The target is an HPt domain-containing protein, possibly one domain of it: MSTIIDETCLENMQSLLGDQFSDTLEFCLTEFERLENEVKMTINSDLEAATRNAHSLKSNAAQFGAMSLSDVAREIEMALLANEVEKAKAEIDNLSEQVVASKSKLQHWITSSV

The starting binder is a nanobody, numbered sequentially: EVQLVESGGGLVQPGGSLRLSCAASGRSEDYLFLGWYRQAPGKGRELVAGIIEAFRKTGYADSVKGRFTISRDNAKNTLYLQMNSLRPEDTAVYYCAFQALDDGGDTTELYDYWGQGTLVTVSS

Predicted structure:
Amino acid sequence: MSTIIDETCLENMQSLLGDQFSDTLEFCLTEFERLENEVKMTINSDLEAATRNAHSLKSNAAQFGAMSLSDVAREIEMALLANEVEKAKAEIDNLSEQVVASKSKLQHWITSSV
Amino acid sequence: EVQLVESGGGLVQPGGSLRLSCAASGRSEDYLFLGWYRQAPGKGRELVAGIIEAFRKTGYADSVKGRFTISRDNAKNTLYLQMNSLRPEDTAVYYCAFQALDDGGDTTELYDYWGQGTLVTVSS
């Protein structure tokens, strides 16, 4: 499973946000973890919430170019919308791996692009 | 498909103001980024101002900070750029661009819609 970061997206965000870029990206990385945990916490008991959390993770990840993480979140969202809960649950390990790997690459990008 | 149409460009004297509009029509999309770009003669296209949807933030290039204001009207699907204290170096073709998340295919992809541009000329 590869980890894909769209660096053009990151460059655009850095240009717009200037001094606020690092803080905004760090908040985004915190949101990755929070939303991942919310998907896990709700997927067995509140499918509507799990679907909303997967949707939010898909969008937040794409905002900063974490496209492989966004895609796994999308697969979970689509499975939940189709009422295919076991299919969605089968993707949870991939989601966790993508959160860890995508955070690592984005954090490295911050320290390398100064 | 989404179509973007810019308007509000024209000839203005230094120190003047213009308001650009970008009207979006067609299918409704979930946008991640709404932005204004400009391209001066002989130069590359540069990002001027943008709205970052997921975090409800706006941002500006240093060259326009304090003079330009981006805003939107969601009910009308319209993006605005208020340009004040215009300078000759602001002369350019201005483009709006909306970036959508395309999640209908095999993978999640970013897709850009562009307008045709509106010319702003700042000259005495």

The target's site is helical, with nonpolar residues (M13, L16, L17, F27, F64, M67) beside polar and charged ones (K58, N60, Q63, D71, R74). All structures and binding changes here are computed predictions, not measurements. Each round makes substitutions in the working design, the best binder so far.

## Round 1

Problem: Binder L32, A54 and F55 all touch target Q63, F55 also meets F27 and F64, and binder D103 forms a salt bridge with target K58. What do L32W, A54V, F55Y and D103L do?

Solution: The set is computed to be strongly unfavorable, and no reliable pose emerges. Added bulk or the lost charge could be responsible.

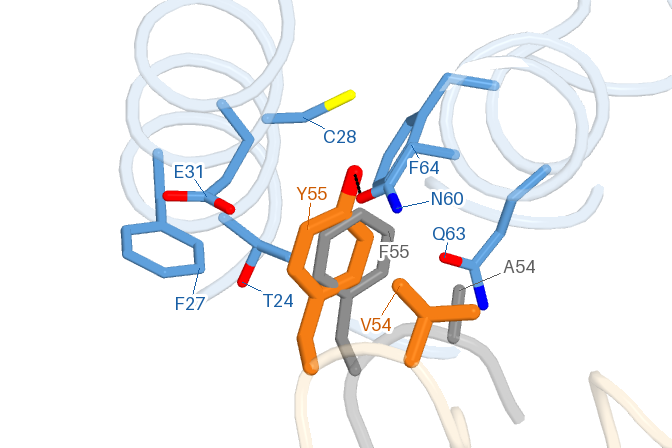
F55Y and A54V near target F27, N60 and Q63, with old side chains gray, new ones orange and target residues blue. Each close-up shows one of several predicted models, with close polar atoms joined by dashes; only those that persist from model to model count as bonds in the text.

## Round 2

Problem: Binder G105 hydrogen-bonds through its backbone to target R74, and binder L110 rests on target M67. How do G105E and L110I fare?

Solution: They are expected to reduce affinity. Both contacts survive, but binder A54 and D103 lose backbone hydrogen bonds, and G104 gains one. The substitutions may disturb CDR3's shape.

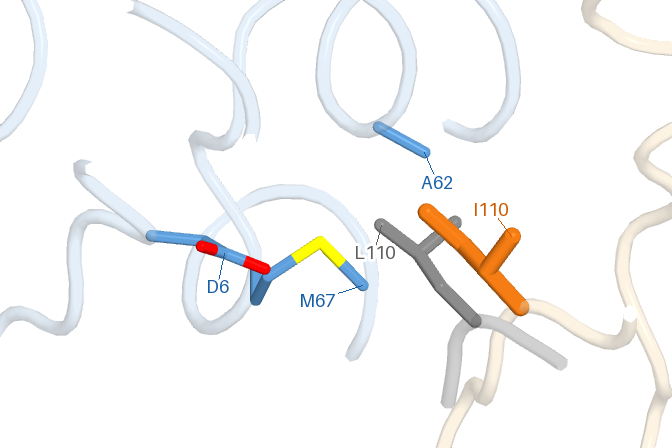
L110I near target A62 and M67.

## Round 3

Problem: Binder F55 lies against target F27 and F64, L101 against K58 and A62, and D103 pairs with K58; G104 has no steady partner. What follows from F55E, L101E, D103N and G104L?

Solution: The variant is far inferior by the score, with no dependable pose. Putting charges into nonpolar contacts is probably costly.

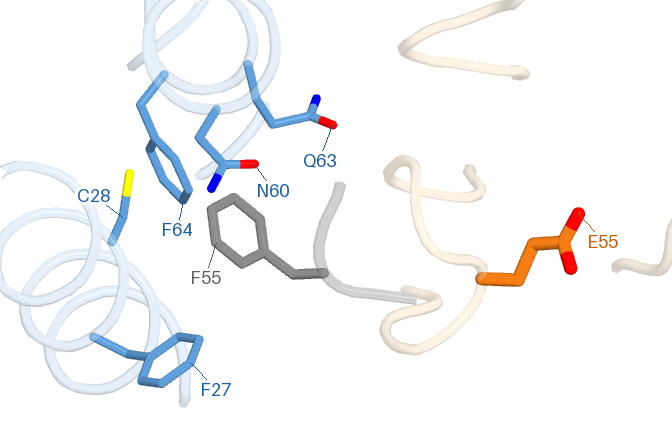
F55E, laid onto the earlier pose, near target F27, C28 and F64.

## Round 4

Problem: Binder G50 grazes target L16, and binder L110 covers target M67. What do G50F and L110H bring?

Solution: Predicted affinity is essentially unchanged, so neither is kept. The pose shifts: F50 meets target L17 and Q20, while H110 touches target C9 and hydrogen-bonds to A62's backbone. Contacts lost by binder L32 and F33 may offset these gains.

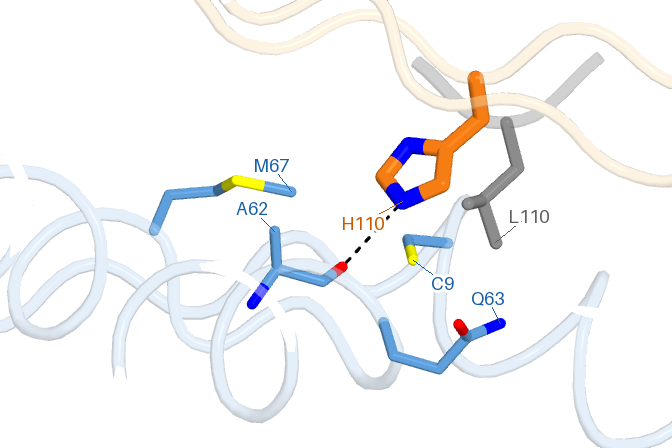
L110H near target C9, A62 and M67, with the old binder laid onto the new pose.

## Round 5

Problem: Binder I52 nestles among target M13, L16, L17 and Q63, and binder G59 brushes target L16. How do I52S and G59S compare?

Solution: They are expected to reduce affinity sharply, and the pose becomes uncertain. A small, polar serine at 52 probably covers this hydrophobic patch poorly.

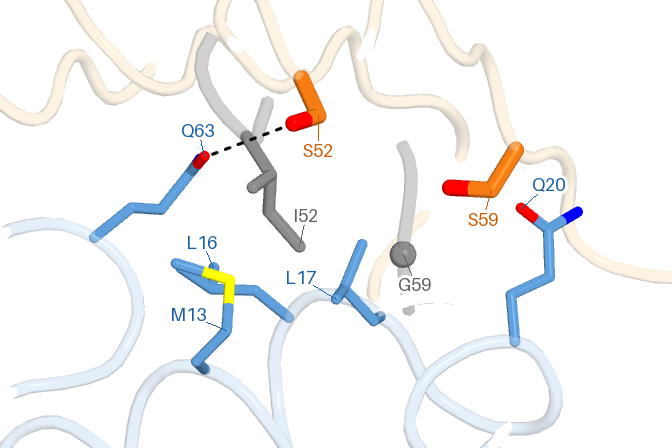
I52S and G59S near target M13, L16 and L17.

## Round 6

Problem: Binder F33 contacts target M13 and L16, G105 bonds to R74, T107 skims D71 and R74, and L110 meets M67. What about F33Y, G105A, T107G and L110I?

Solution: The combination is computed to be unfavorable. Y33 and I110 keep their partners, but binder residues 103 and 105 lose their backbone bonds to target R74. As in round 2, CDR3 may be displaced.

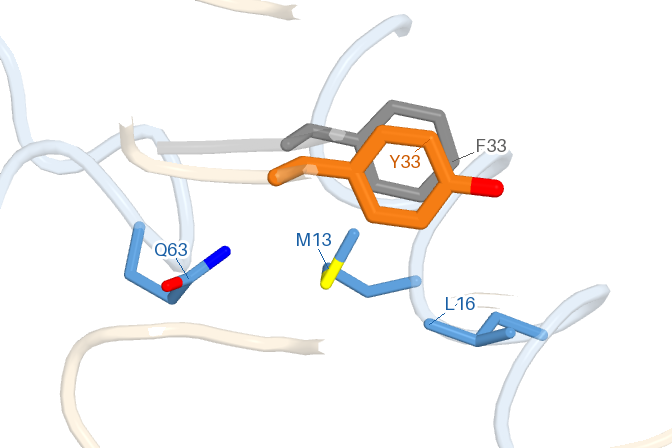
F33Y near target M13 and L16.

## Round 7

Problem: Binder A54 touches target N60 and Q63, K57 touches L17 and T24, T107 skims D71 and R74, and T108 hydrogen-bonds to D71. What do A54F, K57V, T107V and T108Y do?

Solution: This design is inferior by the score. Y108 spreads across target K58, M67, S70, D71 and R74, but F54 leaves Q63 for E31, S56 and N60, and V57 makes little contact. The lost backbone bonds to Q63, D71 and R74 may outweigh the added packing.

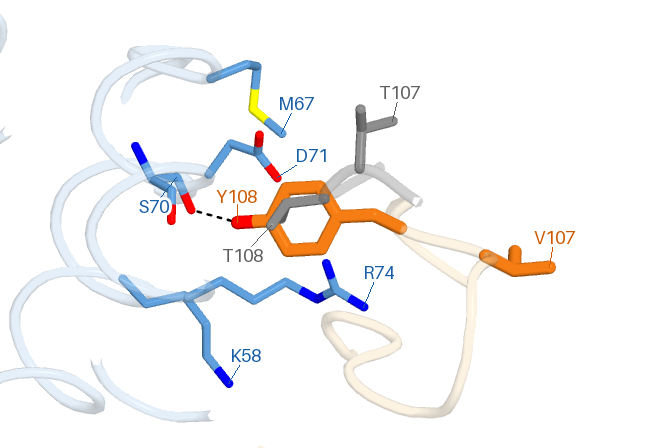
T108Y and T107V near target M67, D71 and R74.

## Round 8

Problem: Binder I52 covers target M13, L16 and L17, F55 meets F27 and F64, and T107 lies loosely by D71. How do I52V, F55Y and T107P fare?

Solution: Together they are computed to be unfavorable. With no trustworthy pose, contacts cannot explain why.

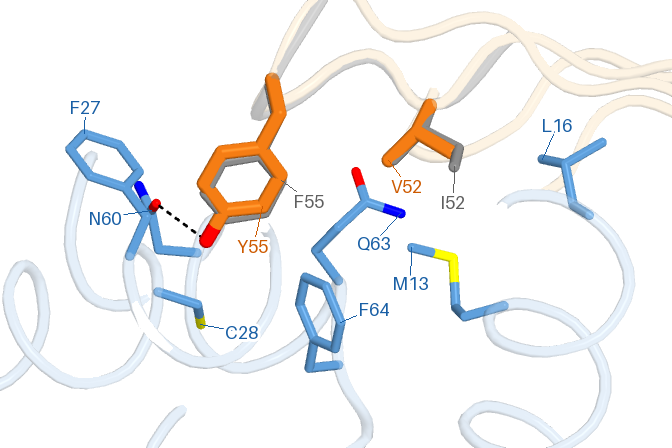
F55Y and I52V near target M13, F27 and N60.

## Round 9

Problem: Binder A54 sits against target N60 and Q63, T108 hydrogen-bonds to D71, and E109 grazes M67. What follows from A54L, T108V and E109T?

Solution: They are expected to enhance affinity, and all three enter the working design. L54 keeps alanine's contacts, and T109 remains peripheral. V108 gives up a hydroxyl bond but retains its backbone bond to target D71 and packs against M67, S70 and R74. That broader nonpolar contact may help, though no substitution is tested alone.

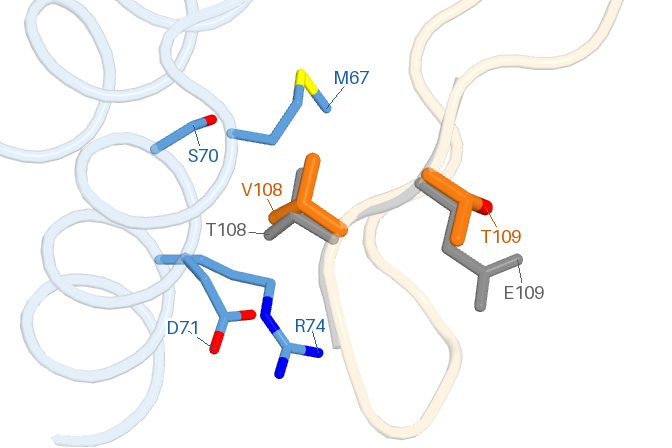
T108V and E109T near target M67, S70, D71 and R74.

## Round 10

Problem: Binder G50 brushes target L16, D103 engages K58 and R74, and G104 grazes R74. What do G50F, D103K and G104D bring?

Solution: The result is inferior by the score. F50 again meets target L17 and Q20 in a shifted pose, while K103 and D104 find no steady partner. Target K58 and R74 plausibly repel the lysine.

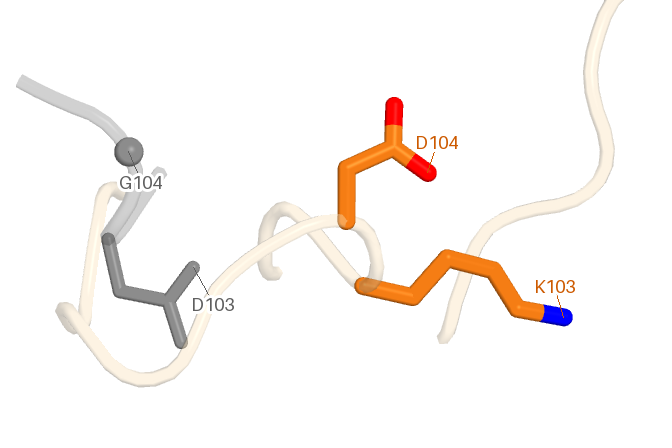
D103K and G104D, with the old binder laid onto the new pose and no target residue close enough to draw.

## Round 11

Problem: Binder I52 touches target M13, L17 and Q63, and binder T107 rests on target D71. How do I52V and T107P compare?

Solution: The pair is computed to be roughly neutral and is not adopted. V52 keeps all three partners, suggesting valine is large enough. P107 loosens from target D71, and binder D106 gains a salt bridge to target R74 but approaches acidic D71 and E75.

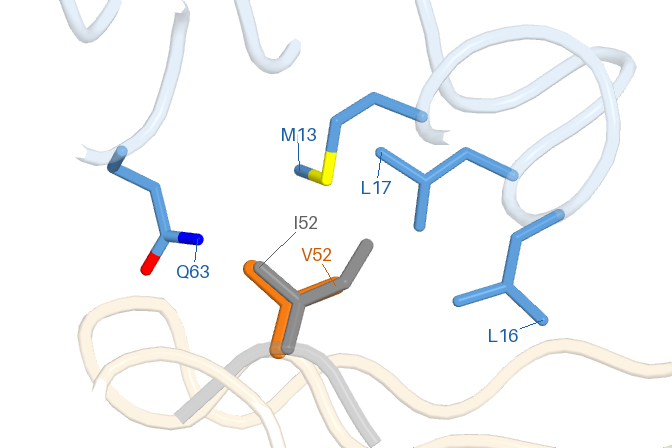
I52V near target M13, L17 and Q63.

## Round 12

Problem: Binder I52 meets target M13 and L17, L54 meets N60 and Q63, F55 meets F27 and F64, and D103 pairs with K58. What about I52P, L54F, F55Y and D103Y?

Solution: A large drop in affinity is expected, and no pose is convincing. Proline may distort CDR2, and tyrosine at 103 cannot form the salt bridge.

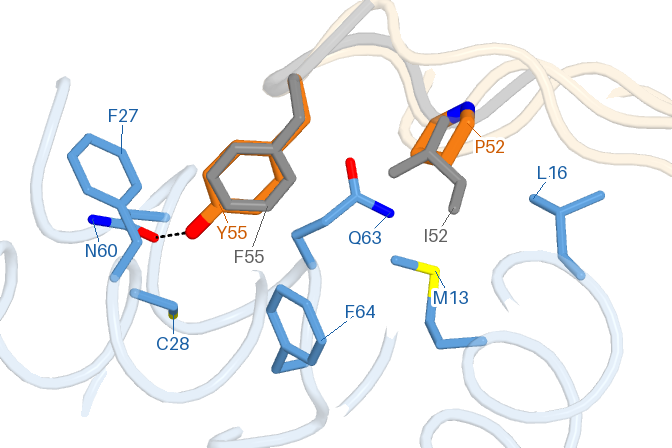
F55Y and I52P near target M13, F27 and N60.

## Round 13

Problem: Binder F33 lies on target L16, while binder K57 hydrogen-bonds to target Q20 and touches T24. What do F33V and K57V do?

Solution: The pair is superior by the score and joins the working design. V33 makes only light contact, V57 settles on target L17, and binder T58's backbone takes over bonding to Q20. Valine may suit nonpolar L17, although its loose fit in round 7 suggests a dependence on context.

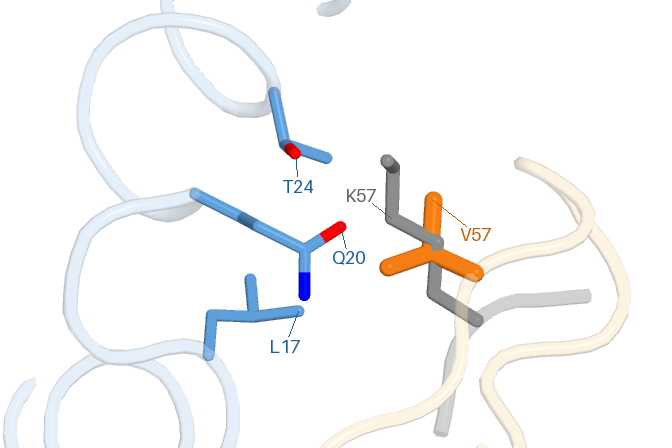
K57V near target L17, Q20 and T24.

## Round 14

Problem: Binder L32 packs against target A62 and Q63, D103 pairs with K58, and T107 skims D71. How do L32N, D103Q and T107N fare?

Solution: They are computed to be highly unfavorable. N32 hydrogen-bonds to target A62's backbone, Q103 to target K58, and N107 stays loose. These neutral bonds probably fail to replace nonpolar packing and a salt bridge.

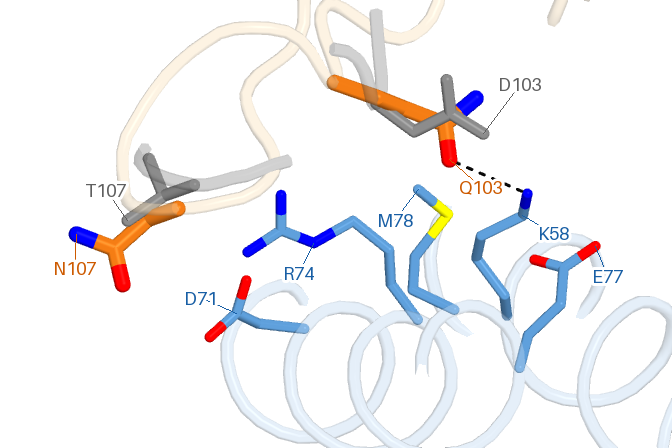
D103Q and T107N near target K58, D71 and R74.

## Round 15

Problem: Binder L32 contacts target A62 and Q63, G59 brushes L16, and L110 covers C9 and M67. What follows from L32E, G59D and L110D?

Solution: Affinity is expected to fall steeply, and the binder has no reliable placement. Carboxylates facing these uncharged surfaces would probably shed water without finding a compensating charge.

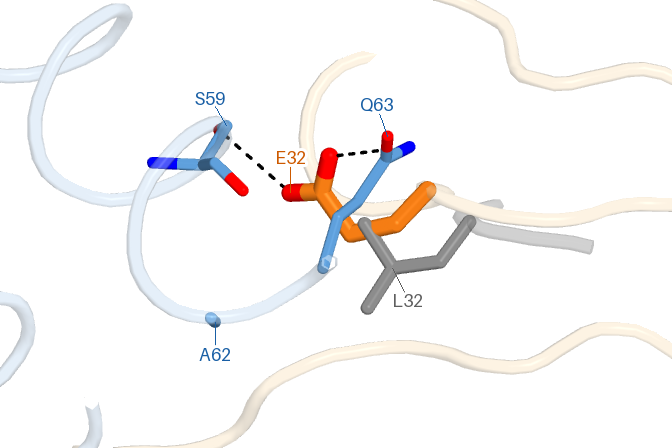
L32E near target S59, A62 and Q63.

## Round 16

Problem: Binder S28 has no steady partner, I52 covers target M13, L16 and L17, F55 meets F27 and F64, and L101 touches K58 and A62. What do S28T, I52V, F55Y and L101I bring?

Solution: The set is computed to be favorable and becomes part of the working design. Y55 keeps the aromatic packing and hydrogen-bonds to target N60. V52 lets go of target L16, I101 meets S59 and A62, and T28 remains free. The new bond may help, but F55Y also appears in three losing sets, so its value probably depends on the accompanying residues.

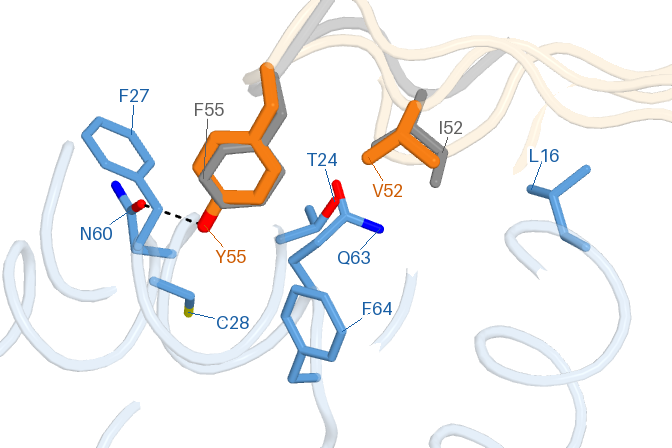
F55Y and I52V near target L16, F27, N60 and F64.

## Round 17

Problem: Binder L54 touches target S59, N60 and Q63, T107 rests on D71, and V108 contacts M67, S70, D71 and R74. How do L54F, T107V and V108I compare?

Solution: By the score, this design is much inferior. F54 retains only target S59, and both V107 and I108 pack less against D71. Every set with phenylalanine at 54 has lost, suggesting that the ring fits poorly.

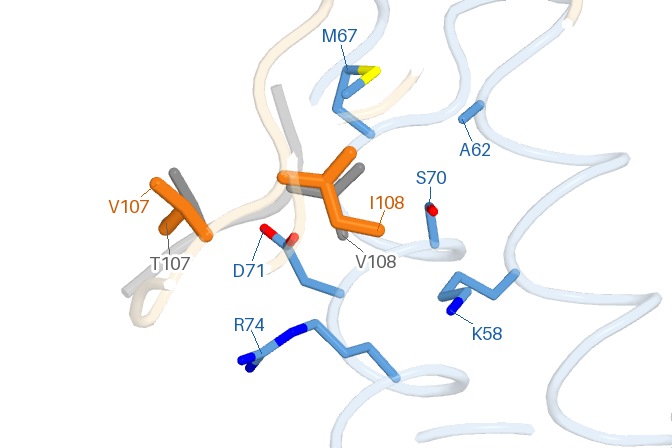
V108I and T107V near target M67, D71 and R74.

## Round 18

Problem: Binder L32 meets target A62 and Q63, while Y55 spans T24, F27, C28 and F64 and bonds to N60. What about L32F and Y55V?

Solution: They are expected to reduce affinity greatly. F32 loses target A62, and V55 touches only T24 and F27. Valine is probably too short to fill the ring's place.

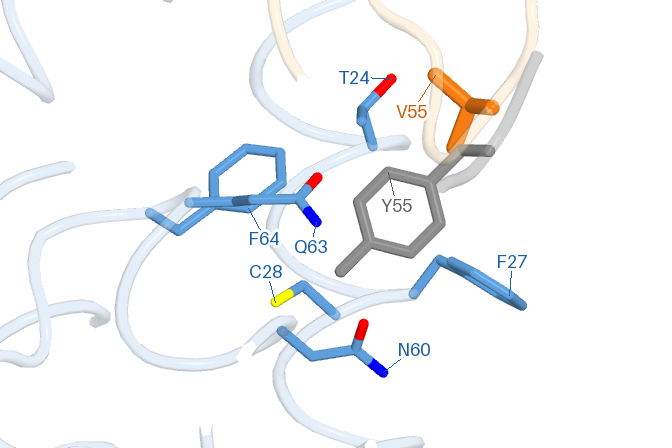
Y55V near target T24, F27, N60 and F64.

## What the target wants

The best design overall carries the substitutions of rounds 9, 13 and 16. It is far superior to the start by the score, and its interface is predicted with confidence: EVQLVESGGGLVQPGGSLRLSCAASGRTEDYLVLGWYRQAPGKGRELVAGIVELYRVTGYADSVKGRFTISRDNAKNTLYLQMNSLRPEDTAVYYCAFQAIDDGGDTVTLYDYWGQGTLVTVSS

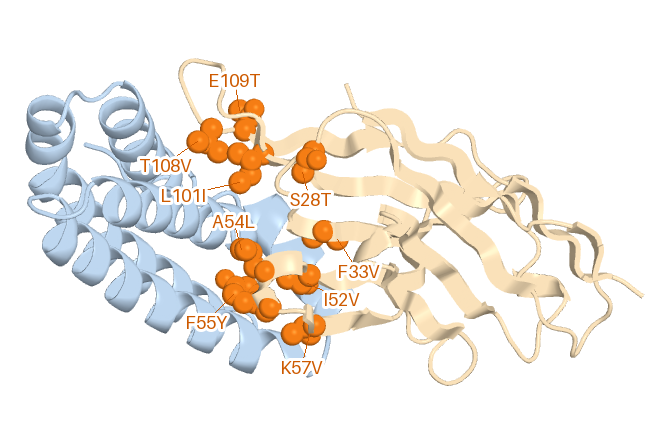
The final complex, with the target pale blue, the binder pale orange and side chains that differ from the start as orange spheres.

In CDR2, the predictions favor an aromatic residue at binder position 55, against target F27, C28 and F64; in the final setting this is a tyrosine that bonds to N60. Around it they favor aliphatic side chains: valine or isoleucine at 52 against target M13 and L17, leucine at 54 against N60 and Q63, and valine at 57 against L17. In CDR1, they favor keeping L32 against target A62 and Q63.

In CDR3, they favor isoleucine or leucine at 101 by target A62, and V108 and L110 over M67. They also favor keeping D103 opposite target K58, along with the loop's backbone bonds to R74 and D71.

They disfavor acids at nonpolar contacts, large rings at 32 or 54, serine or proline at 52, a short side chain at 55, and replacing D103 or G105. Since substitutions always come in groups, these preferences are inferences from combinations.